Researcher: One arginine on this bacterial histidine kinase meets all three heavy-chain CDRs of our antibody Fv.

The target sequence is: MKILLVDDEVELVSAMAERLSFRGIDADWTDNGEDAMRMAAENEYAVAVLDMKMPKISGLELQEKLSGAHPNMHFIFLSGHGSESDFKAGCAAGCNYLIKPIDLEKLLEKIHEVTG

The starting Fv is: VH: EVQLVESGGGLVQPGGSLRLSCAASGFTFILYFMNWVRQAPGKGLEWVGEIKNEYAKYTTHYAESVKGRFTISRDDSKNSLYLQMNSLKTEDTAVYYCARLEPYSGSLDPSKSEKDPWGQGTTVTVSS VL: DIVMTQTPLSLSVTPGQPASISCKSSQSLQHSPTLTALNWVLQKPGQSPQRLIYEASIRDSGVPDRFSGSGSGTDFTLKISRVEAEDVGVYYCMQLYSLPTFGQGTKLEIK

A model of the two together, with the target as the first chain:
Amino acid sequence: MKILLVDDEVELVSAMAERLSFRGIDADWTDNGEDAMRMAAENEYAVAVLDMKMPKISGLELQEKLSGAHPNMHFIFLSGHGSESDFKAGCAAGCNYLIKPIDLEKLLEKIHEVTG
Amino acid sequence: EVQLVESGGGLVQPGGSLRLSCAASGFTFILYFMNWVRQAPGKGLEWVGEIKNEYAKYTTHYAESVKGRFTISRDDSKNSLYLQMNSLKTEDTAVYYCARLEPYSGSLDPSKSEKDPWGQGTTVTVSS
Amino acid sequence: DIVMTQTPLSLSVTPGQPASISCKSSQSLQHSPTLTALNWVLQKPGQSPQRLIYEASIRDSGVPDRFSGSGSGTDFTLKISRVEAEDVGVYYCMQLYSLPTFGQGTKLEIK
């Protein structure tokens, strides 16, 4: 399966993509929402993993745009420490999230859950 | 507690067969590639082979020294890894370990890294 | 196969003194700018192997800071700043760039 990672911390997101490949997950990544939307138009992603706070667009705003164009796509959010109020406000019942720093096993478990 | 427990070792004659098992617990087994590593008496570590996970279509790879004679399989419903050894030779005498072998931590935060689990090993002796 | 060459194969060290182990690979282990596919593994007497260092330089949880890994490309080093009695065992470098291979091992003993 193919997934999309979106996080403005380039070293983090590129490292995540590489580590997922050692678990058999094909991951593309980008650091901005505009690229994310273009890539999702060009590729079929089963899951998008979105950072909650990014310049210009929040993870929740990006999820709204992507889900509108890609109704079968699943979403997992990444939340930093100290962002709990923003997360609770936008992550209504049933959303999937992880708290940074990322535990790769928990990320893979979430990916498995949403695609199974 | 992450654990890997090997079993099935023993004494076997050259040309014989033996099946090793590895029971995994304390982690989500289906997400990981799994490996067999062996150590002949008084010698260093030698990788034997790997089996990948469902996402990588369970592909297998083997060291040249065992290719064609050994087969790795897994049962994700039982959290179990297997090594079928056929046409055994005296040079296959070793302690056999099951292991996860990863070049990174499961966390991107180094202070929360977990160790690669290795089992305690099971001894295979091939002699007449 | 990627050949891993360790030197020395044996070390005898007075407690409190430093130790250094070299590992050279037959080809680069730089999987990407963010991942060097080299691990250091310790096998203490009578025990199973255990990873000490991953990504050439990052210590596993619980590994004392007197252990440090360095290097990139084909040349790697494990250093112990002050050797203690508990550090005895055989140290292996291992590459995970491709099908895994190990160095020959370096046996560390206390004088």

How do they fit together?

Modeller: All structures and binding outcomes here are computed, not measured. Numbering is sequential along each chain, with H: and L: marking the heavy and light chains and target residues left unprefixed. That arginine is Arg23, which forms a salt bridge with H:Glu102. The light chain meets the same helix around Glu18, Arg19 and Phe22, while the heavy chain also covers a helix running from Leu104 past His112.

Researcher: L:Ser32 in CDR-L1 hydrogen-bonds to Glu18. What does L:S32G do?

Modeller: Predicted binding stays about the same, so the start remains our baseline, the best design so far. Glycine only grazes Glu18, and L:His31 loses hold of it too. New backbone hydrogen bonds to Glu18 involving L:Thr34 and L:Leu35 may compensate.

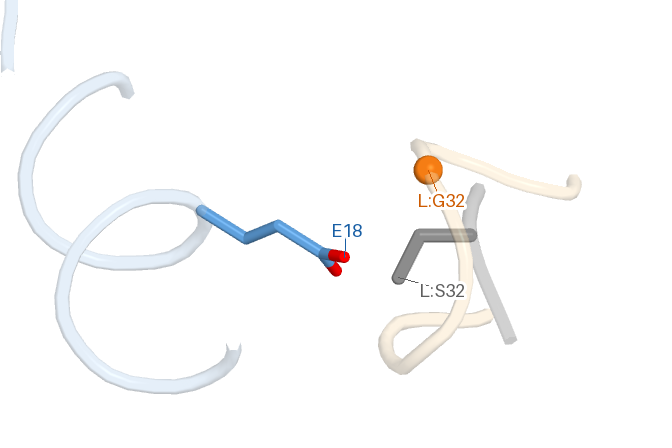
L:S32G beside Glu18, with the old side chain in gray, the new in orange and target residues in blue. Only one of the repeated predictions is pictured each time, with dashes for its possible hydrogen bonds; the text counts only contacts that most of the models share.

Researcher: H:Tyr55 in CDR-H2 lies against Met1, Gly24 and Ile25 and hydrogen-bonds to His112. What about H:Y55L?

Modeller: That mutation is predicted to diminish binding and is dropped. Leucine still meets Met1 and Ile25 but misses Gly24 and His112, probably because it is shorter and has no hydroxyl. H:Tyr32 also loses contact with Glu105.

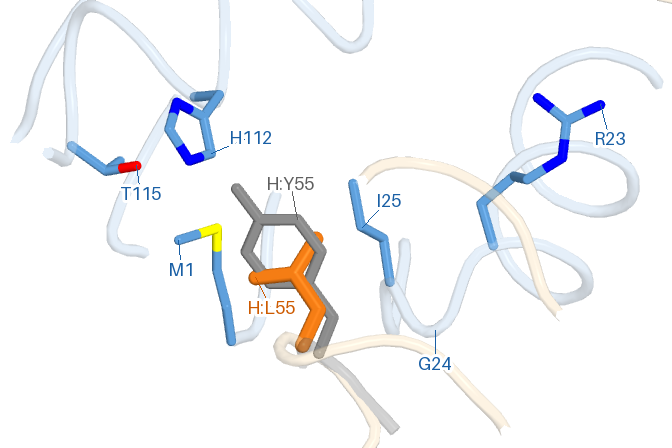
H:Y55L with Met1, Gly24, Ile25 and His112.

Researcher: And L:L35A, where the leucine rests on Glu18 and Phe22?

Modeller: Little change in binding is expected, and the baseline stands. Alanine scarcely reaches Glu18 and leaves Phe22. Several other binder residues cover Phe22, which may make this leucine dispensable.

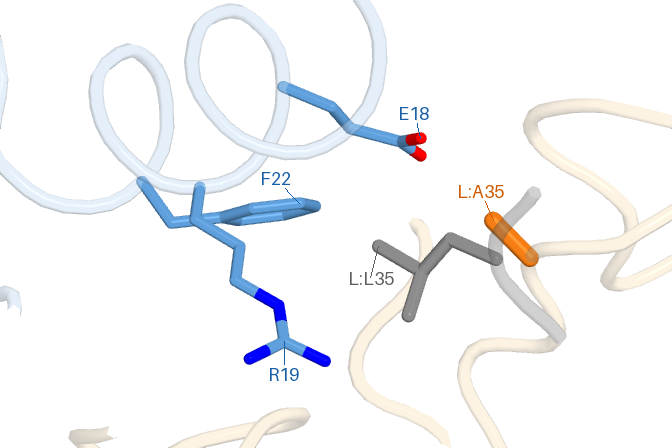
L:L35A with Glu18, Arg19 and Phe22.

Researcher: Consider H:G106N/H:S107D/L:T34S. In CDR-H3, H:Gly106 bonds backbone to backbone with Leu104, and H:Ser107 brushes Ile102 and Leu104. L:Thr34 hydrogen-bonds to Glu18.

Modeller: This design is predicted to boost binding and becomes the baseline. H:Asn106 keeps the backbone bond and adds a hydrogen bond to Arg23. H:Asp107 sits near the similarly charged Asp103, and L:Ser34 hardly meets Glu18. The new link to Arg23 is a plausible source of the gain, but the mutations come together, so none can take the credit.

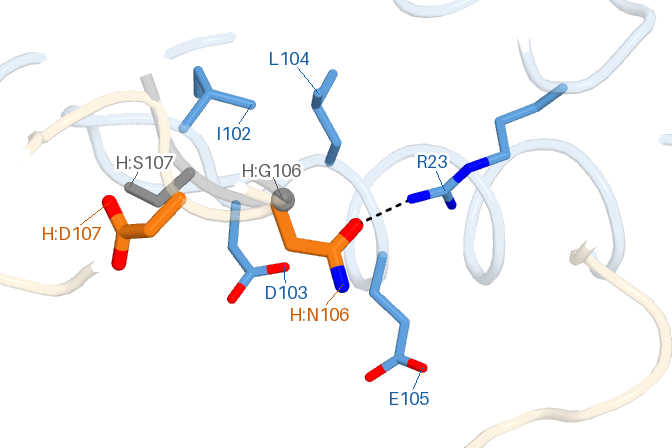
H:G106N/H:S107D with Arg23, Ile102, Asp103, Leu104 and Glu105.

Researcher: What if L:S32M puts methionine in place of the serine that bonds to Glu18?

Modeller: Binding is predicted to hold level, so serine stays. Methionine makes only glancing contact with Glu18, and H:Tyr104 loses its bond to the Arg19 backbone. As with glycine, the serine's hydrogen bond seems to count for little.

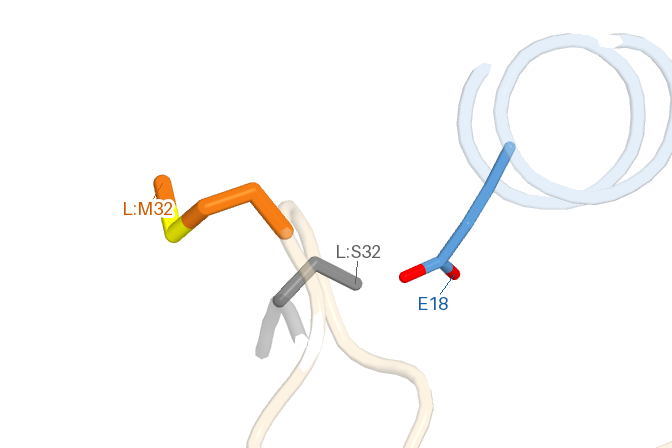
L:S32M beside Glu18, with the old binder laid onto the new pose.

Researcher: How does H:T28Y/H:F33S/H:D109W fare? H:Thr28 touches and hydrogen-bonds to Glu105 and Glu109, H:Phe33 covers Phe22, Arg23 and Gly24, and H:Asp109 rests on Pro101.

Modeller: The combination is predicted to diminish binding sharply and is discarded. H:Tyr28 touches the glutamates without bonding to them, H:Ser33 has no lasting contact, and H:Trp109 spreads over Leu12, Pro101 and Ile102. Lost CDR-H1 interactions or poorly accommodated bulk could be responsible, and this design cannot separate them.

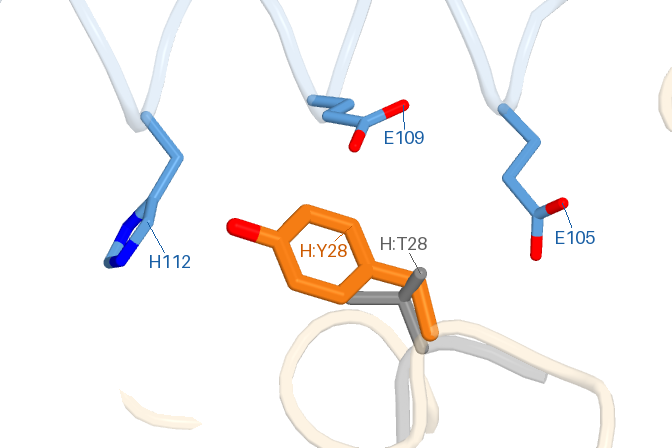
H:T28Y with Glu105, Glu109 and His112.

Researcher: Back at the serine bonded to Glu18, what does L:S32E give?

Modeller: No appreciable shift in predicted binding, and no new baseline. The glutamate makes little contact with Glu18, perhaps sparing it much repulsion. L:His31 lets go of Glu18, while L:Pro33 settles against it.

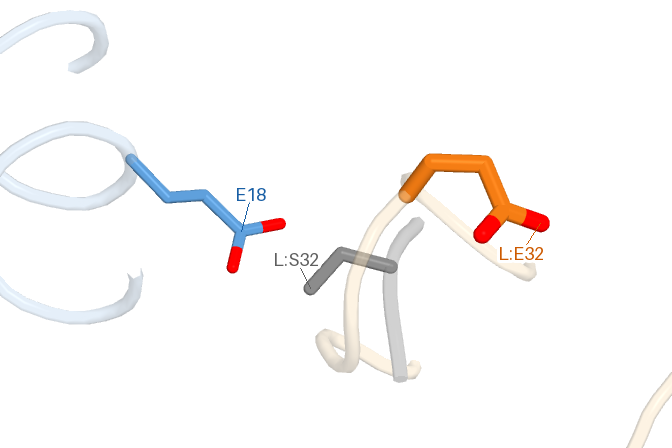
L:S32E beside Glu18.

Researcher: What about H:F33S alone, taking the ring off Phe22, Arg23 and Gly24?

Modeller: Computed binding is essentially unchanged, and the baseline keeps phenylalanine. Serine makes no stable contact, and H:Tyr104 and H:Leu108 lose bonds to the target backbone, so the contacts don't explain this tolerance. It does suggest that the earlier triple's loss involves H:T28Y, H:D109W or the mutations acting together.

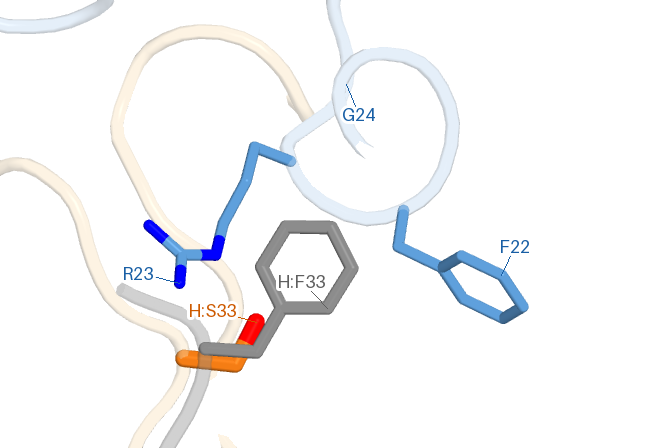
H:F33S with Phe22, Arg23 and Gly24.

Researcher: L:His31 hydrogen-bonds to Glu18 and lies against both it and Phe22. What happens with L:H31K?

Modeller: Lysine is predicted to diminish binding, so histidine stays. Although its charge complements Glu18, lysine finds no consistent partner. Other designs lose the histidine's Glu18 contacts without penalty, so the fit of its ring against Phe22 may matter more.

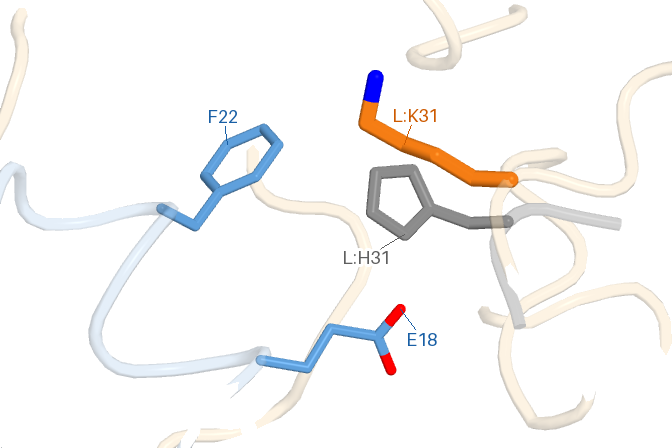
L:H31K with Glu18 and Phe22.

Researcher: H:Asp107 sits close to Asp103. What does H:D107S, a return to the starting residue, do?

Modeller: The reversion is predicted to boost binding and is carried forward, alongside H:Asn106 and L:Ser34. Serine only skims Asp103, and H:Leu108 loses its backbone bond with Ile102. The likely benefit is relief from repulsion between neighbouring carboxylates, which implies that the earlier gain came despite the aspartate.

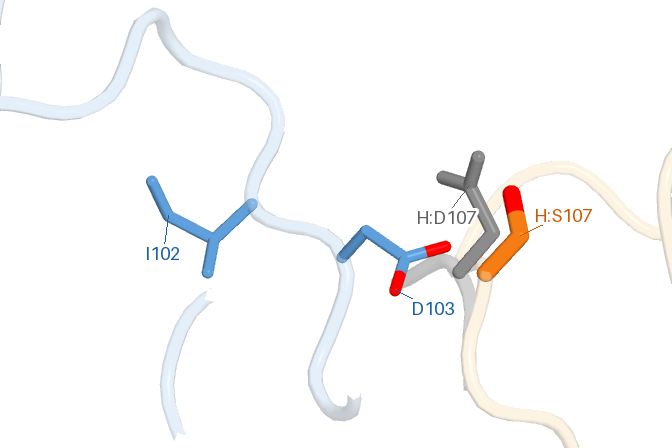
H:D107S with Ile102 and Asp103.

Researcher: In this baseline H:Tyr55 contacts Met1, Gly24, Ile25 and His112, still hydrogen-bonding to the histidine. How does H:Y55L behave here?

Modeller: Again it is predicted to diminish binding, and tyrosine is retained. Leucine holds only Ile25. The same result in both backgrounds suggests that this spot needs a long aromatic side chain with a polar tip to span from Ile25 to His112.

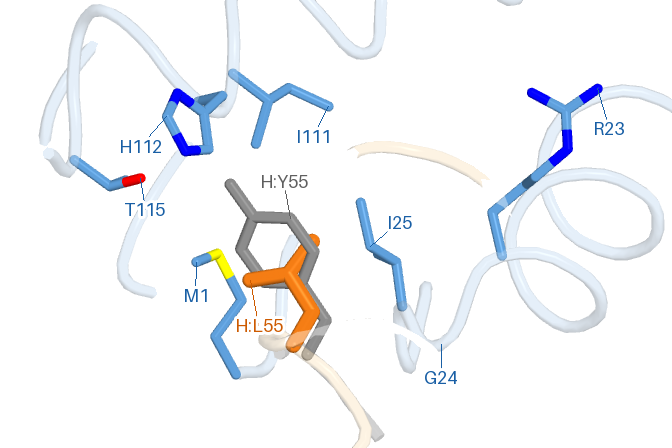
H:Y55L with Met1, Gly24, Ile25, Ile111 and His112.

Researcher: Take H:E102W/H:Y104F/L:S34L. H:Glu102 pairs with Arg23. H:Tyr104 lies among Arg19, Phe22, Arg23 and Leu104, bonding to Arg23 and the Arg19 backbone. L:Ser34 now hydrogen-bonds to Glu18 and Arg19.

Modeller: Together these are predicted to diminish binding greatly, leaving the baseline as it is. H:Trp102 leans on Phe22 and Arg23 with no salt bridge, H:Phe104 touches only Arg19 and Phe22, and L:Leu34 merely brushes Glu11. L:His31 also loses Glu18. Stripping so many polar partners from a charged helix probably costs more than the added hydrophobic contact repays, though no single mutation can be blamed.

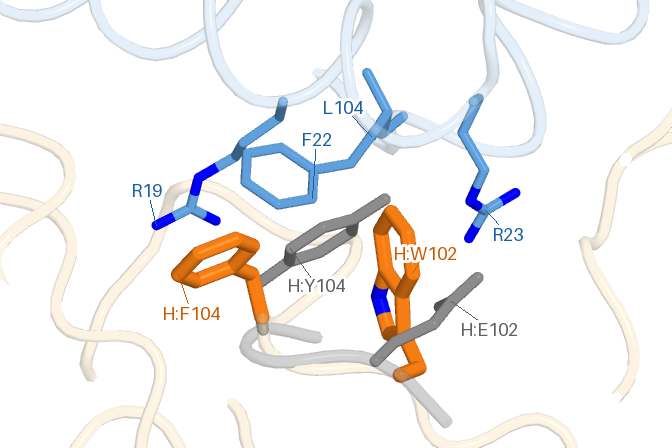
H:E102W/H:Y104F with Arg19, Phe22, Arg23 and Leu104.

Researcher: H:Asp116 in CDR-H3 has no persistent target contact. Does H:D116A register?

Modeller: Modelled binding is much the same, and the mutation is not kept. Alanine also stays clear of the target, which probably explains the result. H:Arg100 now lies near the like-charged Arg23, with no evident cost.

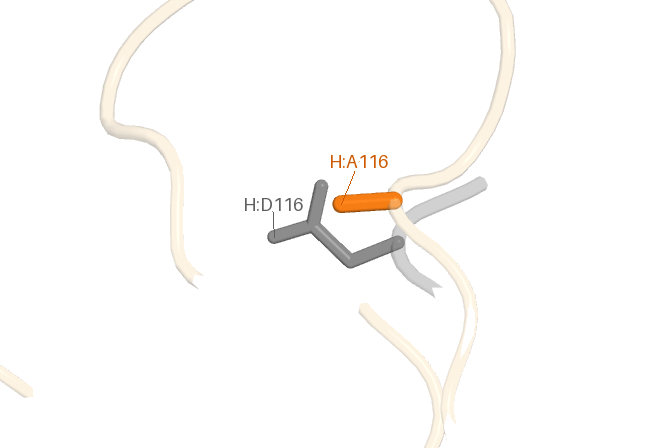
H:D116A, with no target residue near enough to draw.

Researcher: H:Asn106 hydrogen-bonds to Arg23, pairs backbones with Leu104 and nestles against Leu104 and Glu105. What about H:N106S?

Modeller: Serine is predicted to diminish binding steeply, so asparagine remains. Only the backbone bond with Leu104 survives. Serine is polar too, but appears too short to reach Arg23 or fill the space beside Leu104 and Glu105.

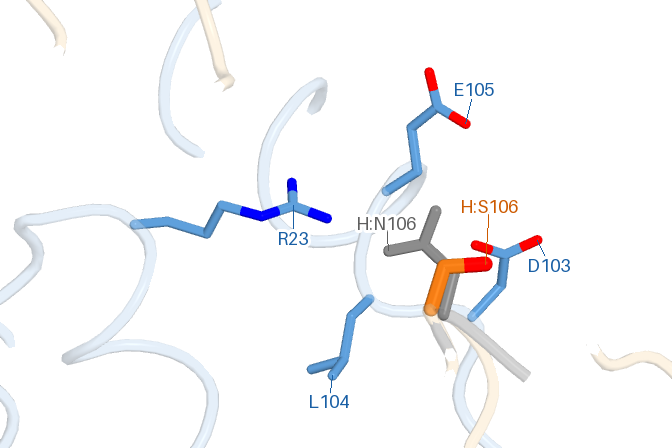
H:N106S with Arg23, Asp103, Leu104 and Glu105.

Researcher: And H:Y104F by itself? The tyrosine touches Arg19, Phe22, Arg23 and Leu104, with hydrogen bonds to Arg23 and the Arg19 backbone.

Modeller: On its own it is predicted to boost binding, and it joins the baseline. Phenylalanine gives up those hydrogen bonds but stays against Arg19, Phe22 and Leu104. The contacts alone don't explain the gain; perhaps the hydroxyl's bonds fail to repay the cost of removing it from water. The earlier loss with this mutation therefore points to H:E102W, L:S34L or the combination.

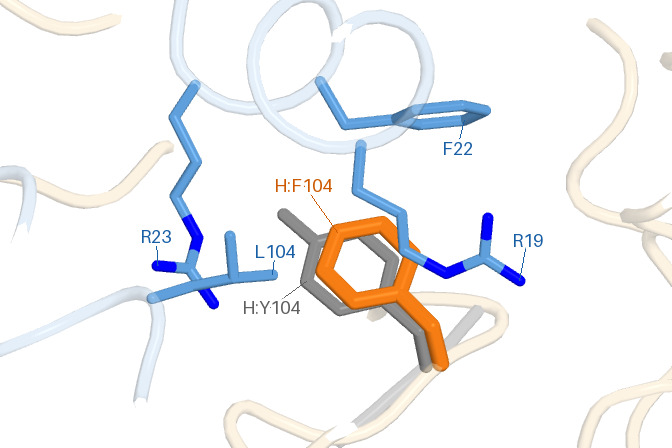
H:Y104F with Arg19, Phe22, Arg23 and Leu104.

Researcher: H:Asn106 now bonds to Arg23 and the backbones of Leu104 and Glu105, and rests against Glu105. What does H:N106Y do?

Modeller: It is predicted to diminish binding by a wide margin and is set aside. Tyrosine touches Arg23, Leu104, Glu105 and Leu108 and bonds to the backbones of Arg19, Leu104 and Glu105. However, the hydrogen bond to Arg23 disappears, and H:Thr28 loses much of its contact with Glu105 and Glu109. The ring may crowd the site and displace CDR-H1, so extra contacts need not mean a better fit.

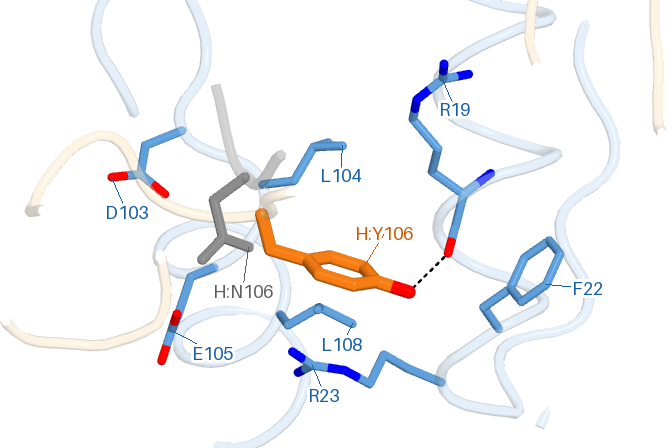
H:N106Y with Arg19, Arg23, Leu104, Glu105 and Leu108.

Researcher: Which design ranks highest overall?

Modeller: The one carrying H:Y104F/H:G106N/L:T34S. Relative to the start, it is predicted to boost binding greatly, and its interface is modelled with confidence.

Its sequence is: VH: EVQLVESGGGLVQPGGSLRLSCAASGFTFILYFMNWVRQAPGKGLEWVGEIKNEYAKYTTHYAESVKGRFTISRDDSKNSLYLQMNSLKTEDTAVYYCARLEPFSNSLDPSKSEKDPWGQGTTVTVSS VL: DIVMTQTPLSLSVTPGQPASISCKSSQSLQHSPSLTALNWVLQKPGQSPQRLIYEASIRDSGVPDRFSGSGSGTDFTLKISRVEAEDVGVYYCMQLYSLPTFGQGTKLEIK

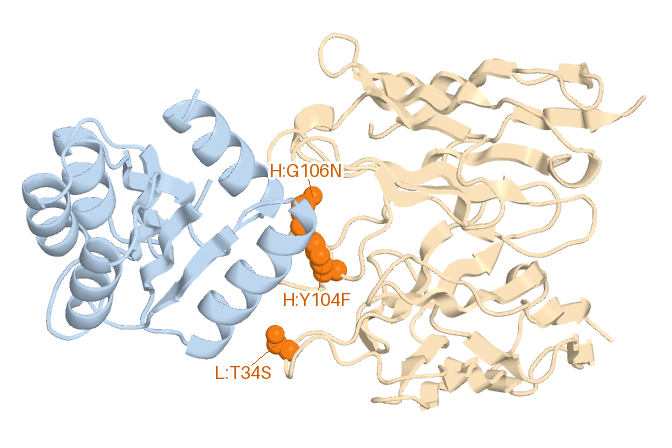
The final complex, with the target in pale blue, the binder in pale orange and side chains that differ from the start as orange spheres.

Researcher: So what does this target want from a binder?

Modeller: The predictions favor a closely fitted CDR-H3 around Arg23. The clearest preference is for H:Asn106, a compact amide linking Arg23 to the Leu104 and Glu105 backbone, where both serine and tyrosine do far worse. They also favor a plain aromatic ring at H:Phe104 and neutral H:Ser107 beside Asp103. Farther out, they prefer H:Tyr55 reaching His112 and the L:His31 ring against Glu18 and Phe22.

The H:Glu102 salt bridge and the small hydrogen-bonding side chains of H:Thr28 and L:Ser34 seem worth preserving, though none is varied alone. L:Ser32, L:Leu35, H:Phe33 and H:Asp116 each tolerate the replacements considered. The predictions argue against placing an acid beside Asp103, swapping several polar contacts for bulky hydrophobic ones at once, or assuming that every hydrogen bond helps.